The starting design is a 93-residue minibinder that lays a five-stranded sheet against a thioredoxin from a flowering plant.

Target sequence: MGANFSMVESESGPSRVVIDFSATWCGPCQFIEPTFKELSSKYTNVDFVKIDVDELEAVAQEFAVEAMPTFIFVKKGKVVDKVVGARKDELQTKIEKHRT

Starting binder sequence: DLKDQLKNNFPDMEFDYDPRDGYIEQTLKLELKGKDRAFLVEIIQDIKDLSKIMIQVSQRVNGKFSPLAFRENISPEEVIELIKELKKKFLAQ

Predicted complex (target, then binder):
Amino acid sequence: MGANFSMVESESGPSRVVIDFSATWCGPCQFIEPTFKELSSKYTNVDFVKIDVDELEAVAQEFAVEAMPTFIFVKKGKVVDKVVGARKDELQTKIEKHRT
Amino acid sequence: DLKDQLKNNFPDMEFDYDPRDGYIEQTLKLELKGKDRAFLVEIIQDIKDLSKIMIQVSQRVNGKFSPLAFRENISPEEVIELIKELKKKFLAQ
């Protein structure tokens, strides 16, 4: 993985990021979007980032995104997990797993 | 059920199946050998109404995604017909 979120590797605070790789035309992405917003409001110690694969193609390729939506979990600048597809309960379960 | 219909109609295709979230998601990737190209199928059913299905068909070409078809509130039979059309396009490559 060449893409690190180095600004979140600081020892001064939480460095947990969930990256939502999506596209505006993606029906499954729209299906899970309300859940993603609810979770971002619930887990305020986790940074939630949305990346449009049509706008940032090189970033999506670097994270090996092969389907949408894909949620990449980053902790202290390292990829620790992912969720492929609009899998609402798995998304919440993995946020719980990695938020500490 | 749709999982059985997919298996019966497309025994040569392996759909990834996830029934854990109050809905069922099934996904398929068809990669073209020797080409940086794949067809992608994503199917979502609500367990409370298995007769109404969302399906997104897309392709990935040299790392770039583009849509081919999107349908919602369609039947299992309509899903099968759409995938038959995709299979014809895939085999014509």

On one side of the sheet, binder Asp16, Asp18 and Glu25 form salt bridges with target Arg87, while binder Tyr23 lies against target Phe31. In the middle, binder Ile44, Met54 and Gln56 cover target Pro28. On the other side, binder Phe65 rests on target Trp25 and the loop from Val65 to Met68.

All structures and binding effects described here are computed, not measured in a laboratory. Each design is built on the baseline, the best design up to that point, and compared with it.

## Design 1: Glu25Lys/Glu42Asp/Arg60Gln

Computed against the baseline, Glu25Lys/Glu42Asp/Arg60Gln is strongly negative for binding. In the baseline, binder Glu25 pairs with target Arg87, binder Glu42 touches target Pro28, and binder Arg60 hydrogen-bonds to the backbone of target Glu66. The variant has no reliable pose, so its contacts cannot be read, and no one substitution can be blamed.

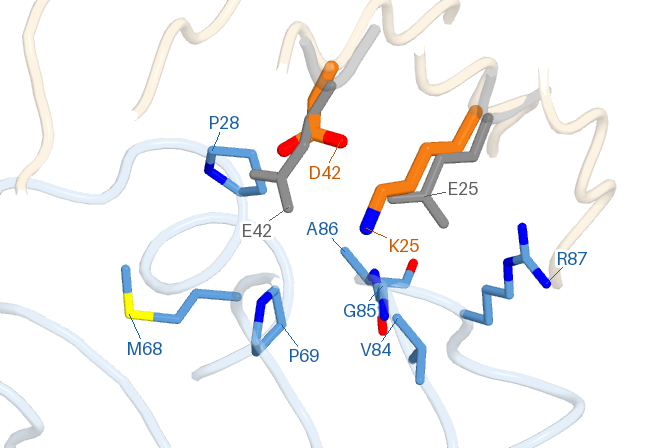
Glu25Lys and Glu42Asp laid onto the earlier pose near target Pro28, Ala86 and Arg87, with old side chains gray, new ones orange and target residues blue. Here and below, any dashes link polar atoms that lie close in one sampled model; the description keeps to bonds found in a majority of the models.

## Design 2: Phe65Ile

With Phe65Ile, predicted binding gets much worse. The binder's phenylalanine, on strand 5, spans target Trp25 and the loop from Val65 to Met68; with isoleucine, the model finds no dependable placement. Both side chains are hydrophobic, which suggests that this patch needs the reach and flat face of a ring.

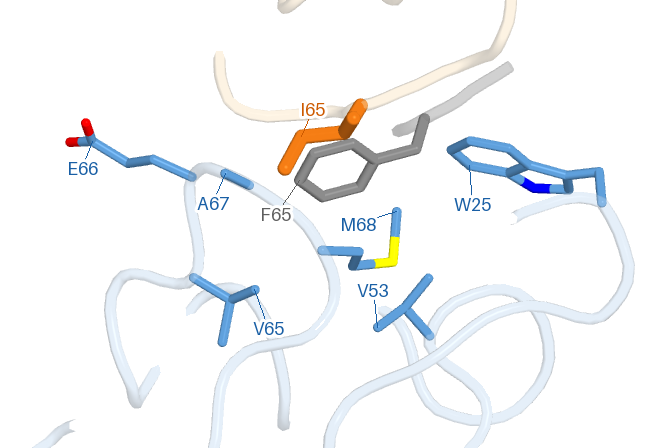
Phe65Ile beside target Trp25, Val53 and Val65 through Met68.

## Design 3: Lys89Glu

Under Lys89Glu, predicted affinity goes up. Binder position 89, in helix 2, has no lasting contact with the target before or after. Elsewhere, binder Thr27 gains a hydrogen bond to target Arg87, and binder Leu40 and Phe65 settle against target Ala67 and Val53, respectively. Any effect is presumably indirect. This design becomes the baseline.

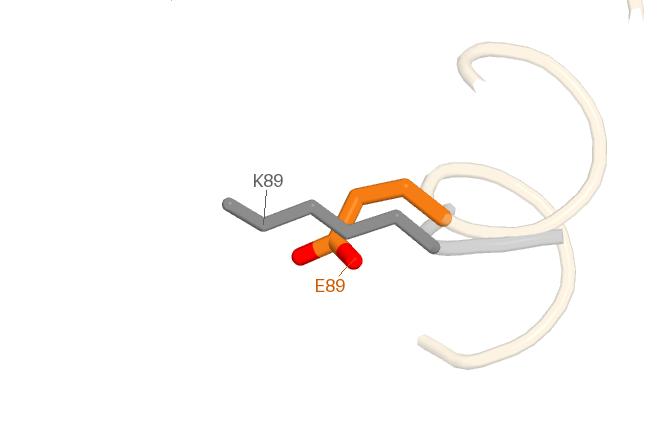
Lys89Glu, with no target residue close enough to draw.

## Design 4: Gln56Ala/Arg60Lys/Lys64Ala

The computed outcome of Gln56Ala/Arg60Lys/Lys64Ala is sharply negative for binding. In the baseline, binder Gln56 fits against target Trp25 and Pro28 and hydrogen-bonds to the Gly27 backbone. Binder Arg60 touches target Glu66, and binder Lys64 pairs with target Glu57. Alanine can supply neither a side-chain hydrogen bond nor a charge, but the variant's pose is too uncertain to show which loss matters.

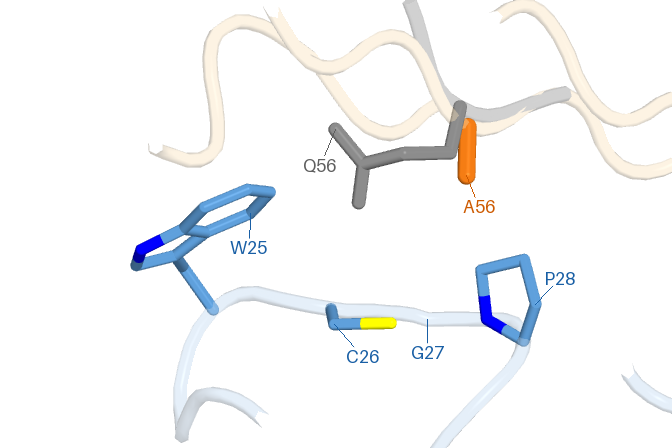
Gln56Ala laid onto the earlier pose, beside target Trp25 through Pro28.

## Design 5: Asp12Glu

When it comes to Asp12Glu, predicted binding gets much better. The substitution lengthens an acidic side chain in a binder loop, and neither version keeps contact with the target. Binder Glu25 even loses its hold on target Ala86, and binder Thr27 its hydrogen bond to target Arg87. The contacts do not explain the gain. Glu12 joins Glu89 in the baseline.

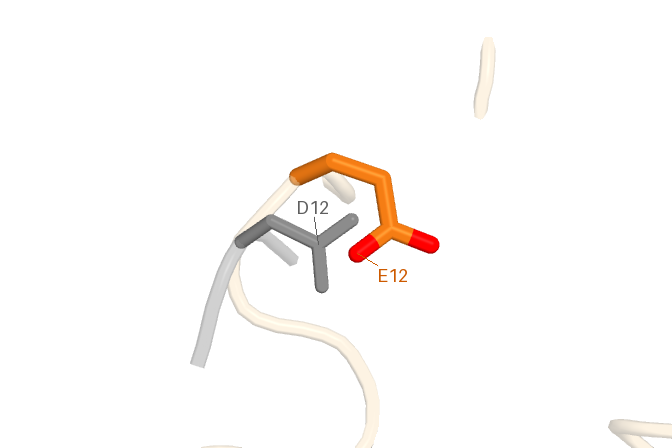
Asp12Glu, with the old binder laid onto the new pose and no target residue near enough to draw.

## Design 6: Arg20Gln/Lys48Glu/Leu86Asn

Under Arg20Gln/Lys48Glu/Leu86Asn, modelled affinity rises. Binder Arg20, on strand 1, only grazes the target in the baseline. Glutamine lies against target Arg87 and Asp89 and hydrogen-bonds to the backbone of Lys88 and Asp89. Binder Asp21 gains a backbone hydrogen bond to target Asp89, and binder Glu25 recovers its bond to target Ala86.

Binder positions 48 and 86 stay out of contact. A neutral amide plausibly suits this mixed-charge site, but the credit cannot be divided. All three substitutions are carried forward.

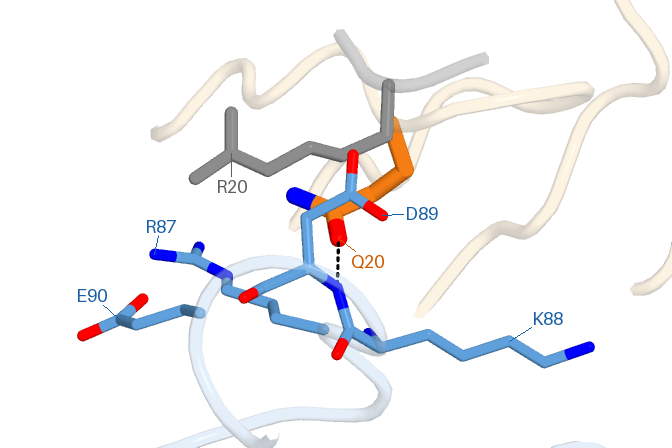
Arg20Gln beside target Arg87 through Glu90.

## Design 7: Tyr23Leu

Relative to the baseline, Tyr23Leu computes as negative for binding. The binder's tyrosine, on strand 2, presses against target Phe31 and Lys88 and hydrogen-bonds to the backbone of Ala86 and Lys88. Leucine retains only the Phe31 contact, and binder Gln20 slips off target Asp89. The site appears to favor a ring with a polar tip over hydrophobic bulk alone.

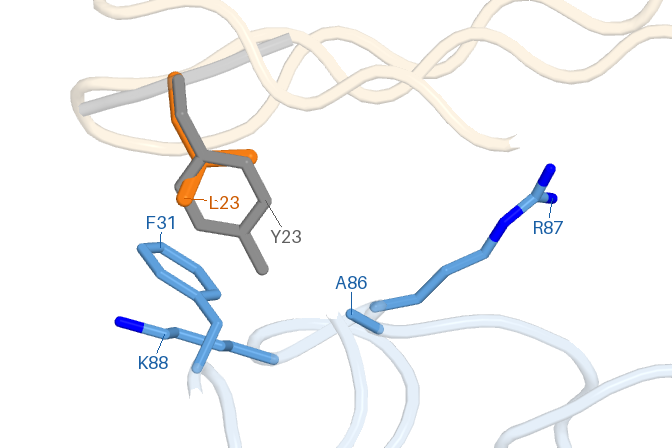
Tyr23Leu beside target Phe31, Ala86, Arg87 and Lys88.

## Design 8: Asp21Leu/Lys29Arg/Lys64Arg

With Asp21Leu/Lys29Arg/Lys64Arg, predicted binding stays about where it was. Binder loop position 21 bonds to target Asp89 through its backbone, which leucine can do equally well. Binder Arg29 keeps the salt bridge to target Glu66 and adds packing, while binder Arg64 adds a salt bridge to the existing contact with target Glu57. The additions bring no net gain, and the baseline stands.

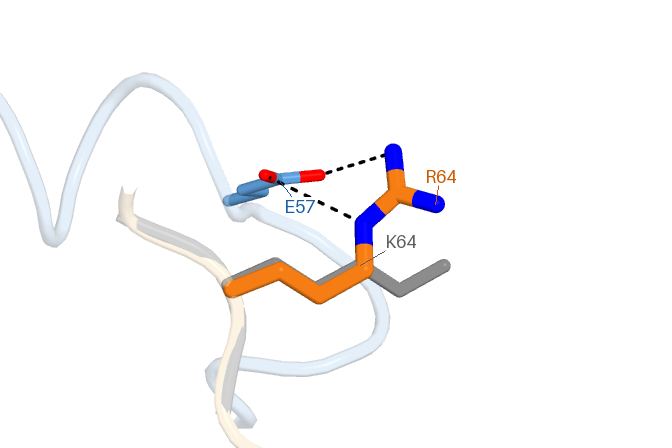
Lys64Arg beside target Glu57.

## Design 9: Gln26Leu

Under Gln26Leu, predicted affinity holds steady. Although this binder position lies on strand 2, neither glutamine nor leucine engages the target. Side chains alternate faces along a strand, so this neighbor of Glu25 probably points away from the interface. Gln26 stays.

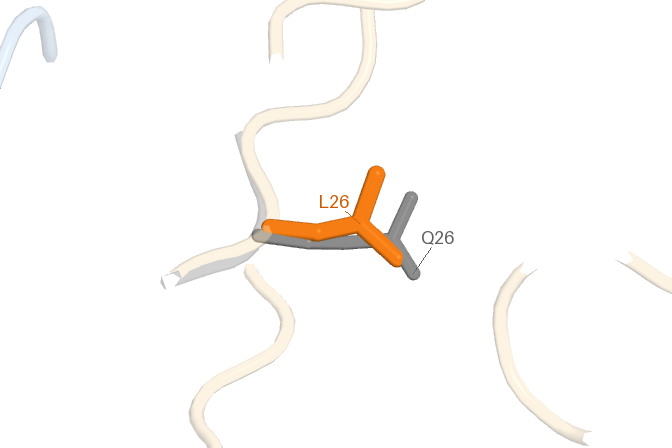
Gln26Leu, with no target residue within drawing range.

## Design 10: Arg60Lys

The computed outcome of Arg60Lys is flat for binding. On strand 4, the binder's arginine touches target Glu66 and hydrogen-bonds to its backbone. Lysine instead bonds to the backbone of target Val65 and forms a salt bridge with Glu66. Either long, basic side chain seems to serve, which points toward the alanines as the trouble in design 4. Arg60 is retained.

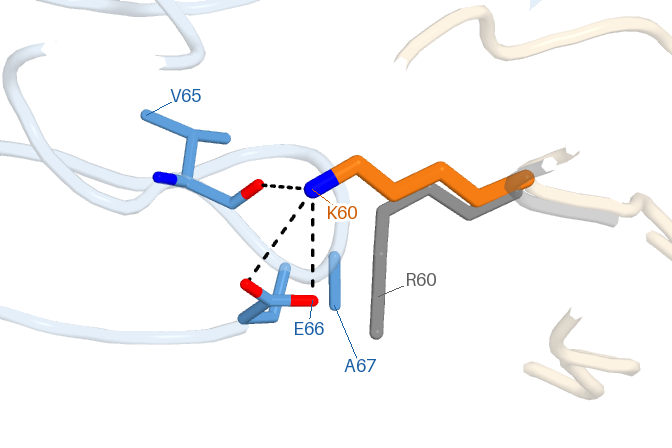
Arg60Lys beside target Val65, Glu66 and Ala67.

## Design 11: Gln20Asp

For Gln20Asp, predicted binding gets worse. Aspartate gives up all of the binder glutamine's contacts with target Arg87, Lys88 and Asp89. It is shorter, and may be repelled by target Asp89 and Glu90. Binder Asp21 also loses its backbone hydrogen bond, and binder Tyr23 shifts from target Phe31 and Ala86 toward Asp89 and Gln92. The result supports a real role for Gln20.

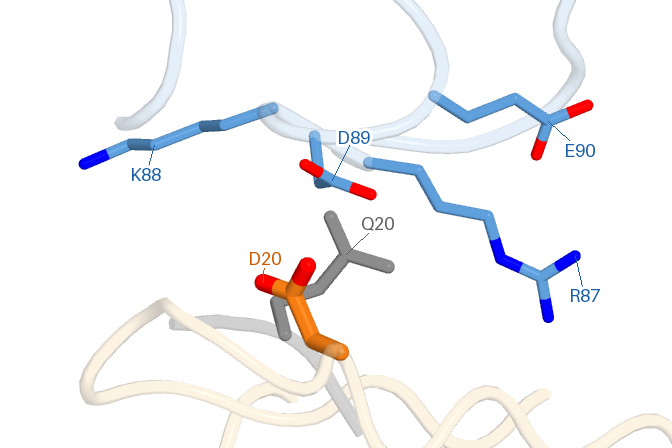
Gln20Asp beside target Arg87 through Glu90.

## Design 12: Glu25Arg

Under Glu25Arg, modelled affinity is essentially unchanged. The binder's glutamate forms a salt bridge with target Arg87 and a hydrogen bond to the Ala86 backbone. Arginine loses these and brings like charges together, yet still lies against target Gly85 and Arg87. Binder Asp16 also loses its bridge to Arg87, while binder Gln20 gains a hydrogen bond to target Glu90.

Packing may matter more than charge here, so charge reversal alone is an unlikely explanation for design 1. Glu25 stays.

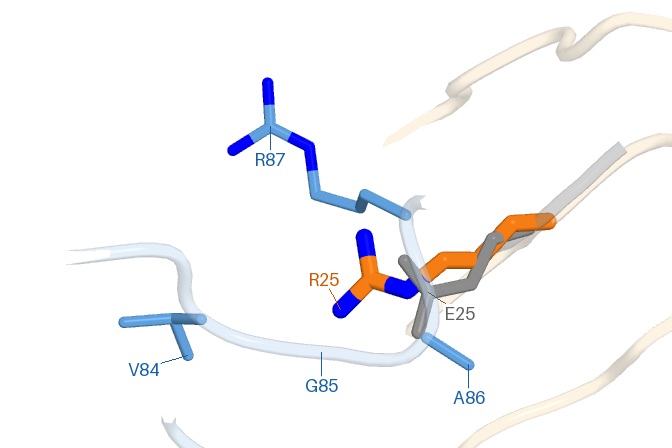
Glu25Arg beside target Val84 through Arg87.

## Design 13: Glu42Gln

Against the baseline, Glu42Gln computes as neutral for binding. On the binder's strand 3, glutamine preserves the glutamate's contact with target Pro28 but drops its hydrogen bond to the target Ala86 backbone. Neither that bond nor the charge appears essential in a side chain of this size. The baseline is unchanged.

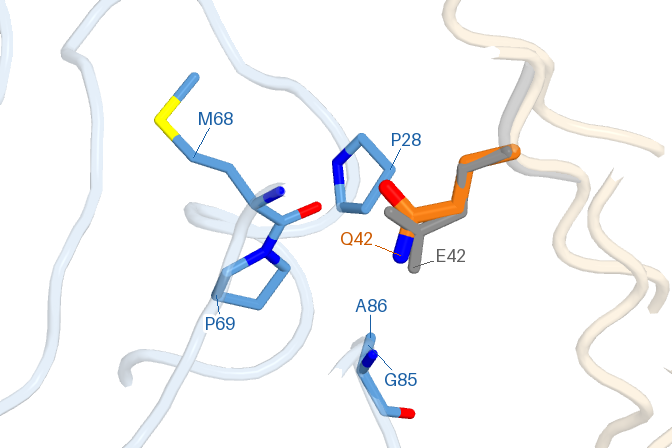
Glu42Gln near target Pro28, Met68 and Ala86.

## Design 14: Glu25Asp/Glu42Met/Arg60Ile

With Glu25Asp/Glu42Met/Arg60Ile, predicted binding weakens. The shorter binder Asp25 keeps the salt bridge to target Arg87 but no longer reaches Gly85 or Ala86. Binder Met42 touches target Pro28 and now Met68, without the hydrogen bond to Ala86. Binder Ile60 touches target Glu66 but cannot bond to its backbone. Losing these backbone hydrogen bonds together may be the cost, though no substitution is isolated.

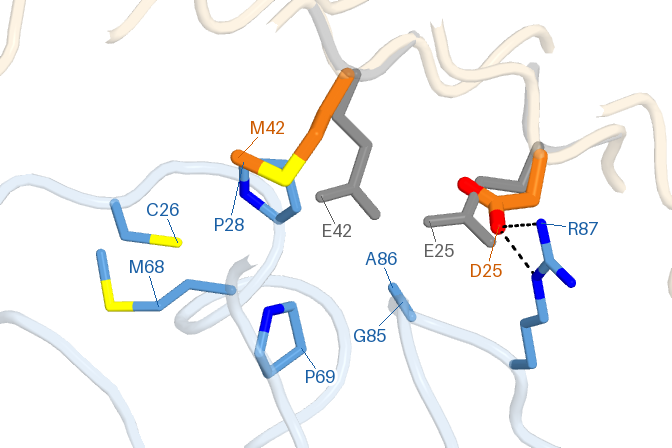
Glu25Asp and Glu42Met near target Pro28, Met68, Ala86 and Arg87.

## Design 15: Gln56Lys

Under Gln56Lys, predicted affinity falls steeply. The binder adopts a different pose, in which the lysine contacts target Phe31 and its backbone instead of Trp25, Gly27 and Pro28. A longer, charged side chain probably cannot occupy the amide's niche. Position 56 thus becomes a leading suspect in design 4.

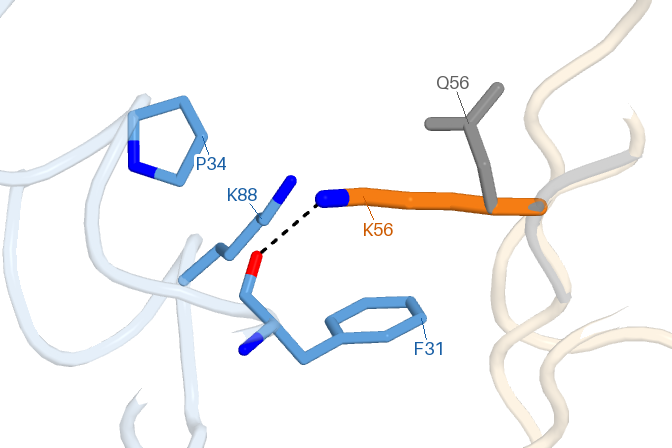
Gln56Lys near target Phe31, Pro34 and Lys88, with the old binder laid onto the new pose.

## Design 16: Asp16Trp

The computed outcome of Asp16Trp is level with the baseline. On the binder's strand 1, a salt bridge to target Arg87 gives way to a glancing contact, while binder Asp21 gains a backbone hydrogen bond to target Lys88. The bridge seems dispensable, perhaps because other binder acids lie near Arg87. Asp16 is kept.

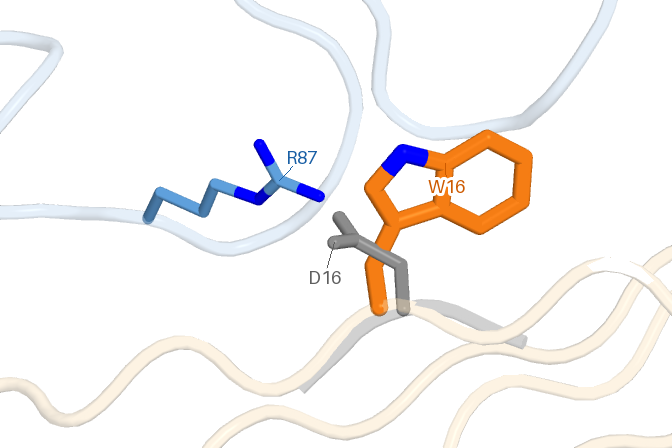
Asp16Trp beside target Arg87.

## Design 17: Gly63Lys

As for Gly63Lys, predicted binding remains much the same. The glycine, in a binder loop, only brushes target Gln61, whereas lysine rests against it. A flexible side chain on a polar rim probably buries too little to matter, and the substitution is not adopted.

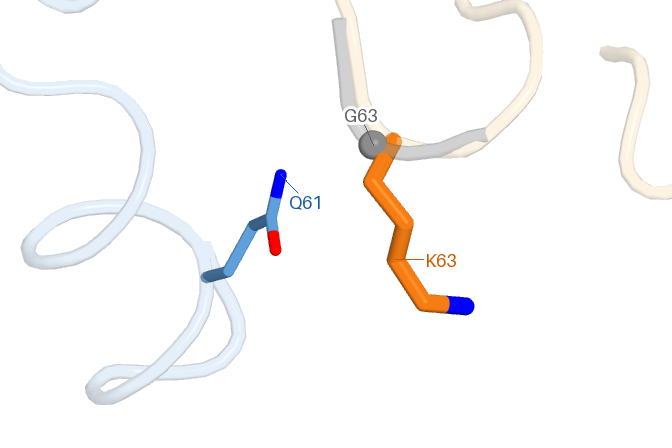
Gly63Lys beside target Gln61.

## Design 18: Leu40Val/Gln56Asn/Ser66Met

Under Leu40Val/Gln56Asn/Ser66Met, predicted affinity drops sharply. Before and after, binder position 40 only skims target Glu66 and Ala67, and binder position 66 target Trp25. Binder Asn56 still touches target Pro28 but loses Trp25 and the hydrogen bond to Gly27. The shortened amide is the likeliest cause, although it is not tested alone.

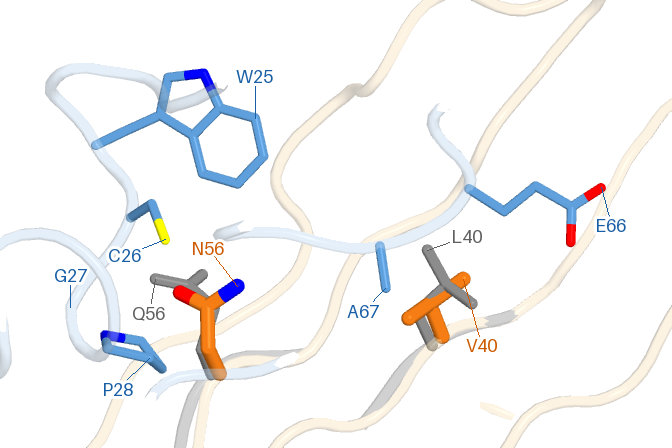
Gln56Asn and Leu40Val near target Trp25 through Pro28, Glu66 and Ala67.

## The final design

The best design overall is design 6, which differs from the start by Asp12Glu/Arg20Gln/Lys48Glu/Leu86Asn/Lys89Glu. It is predicted to bind far better than the starting design, and its interface is modelled with confidence.

Final binder sequence: DLKDQLKNNFPEMEFDYDPQDGYIEQTLKLELKGKDRAFLVEIIQDIEDLSKIMIQVSQRVNGKFSPLAFRENISPEEVIELIKENKKEFLAQ

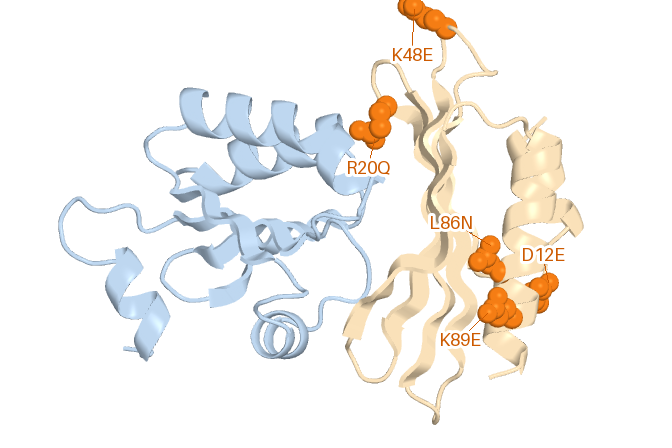
The whole final complex, with the target pale blue, the binder pale orange and side chains that differ from the start as orange spheres.

## What the target wants

The predictions favor a binder that combines close packing with hydrogen bonds to the target's backbone. Binder position 65 does best with phenylalanine over target Trp25 and the Val65 to Met68 loop. Position 56 wants glutamine's length and neutral amide beside target Gly27 and Pro28. Position 23 favors tyrosine against target Phe31, and position 20 a glutamine reaching the backbone of target Lys88 and Asp89. Binder Ile44 and Met54 provide hydrophobic cover for target Pro28 and Phe31, but are never varied.

Charge is more negotiable. Taken singly, binder position 60 accepts arginine or lysine, 25 glutamate or arginine, 42 glutamate or glutamine, and 16 even tryptophan. Extra contacts at the rim bring no predicted gain, whereas glutamates at binder positions 12 and 89 help without steady contact, for reasons that remain unclear.

The changes to avoid, on these predictions, are aliphatic replacements for the binder's rings at 23 and 65, aspartate at 20, lysine or probably any shorter residue at 56, and simultaneous changes that shorten the side chains at 25, 42 and 60.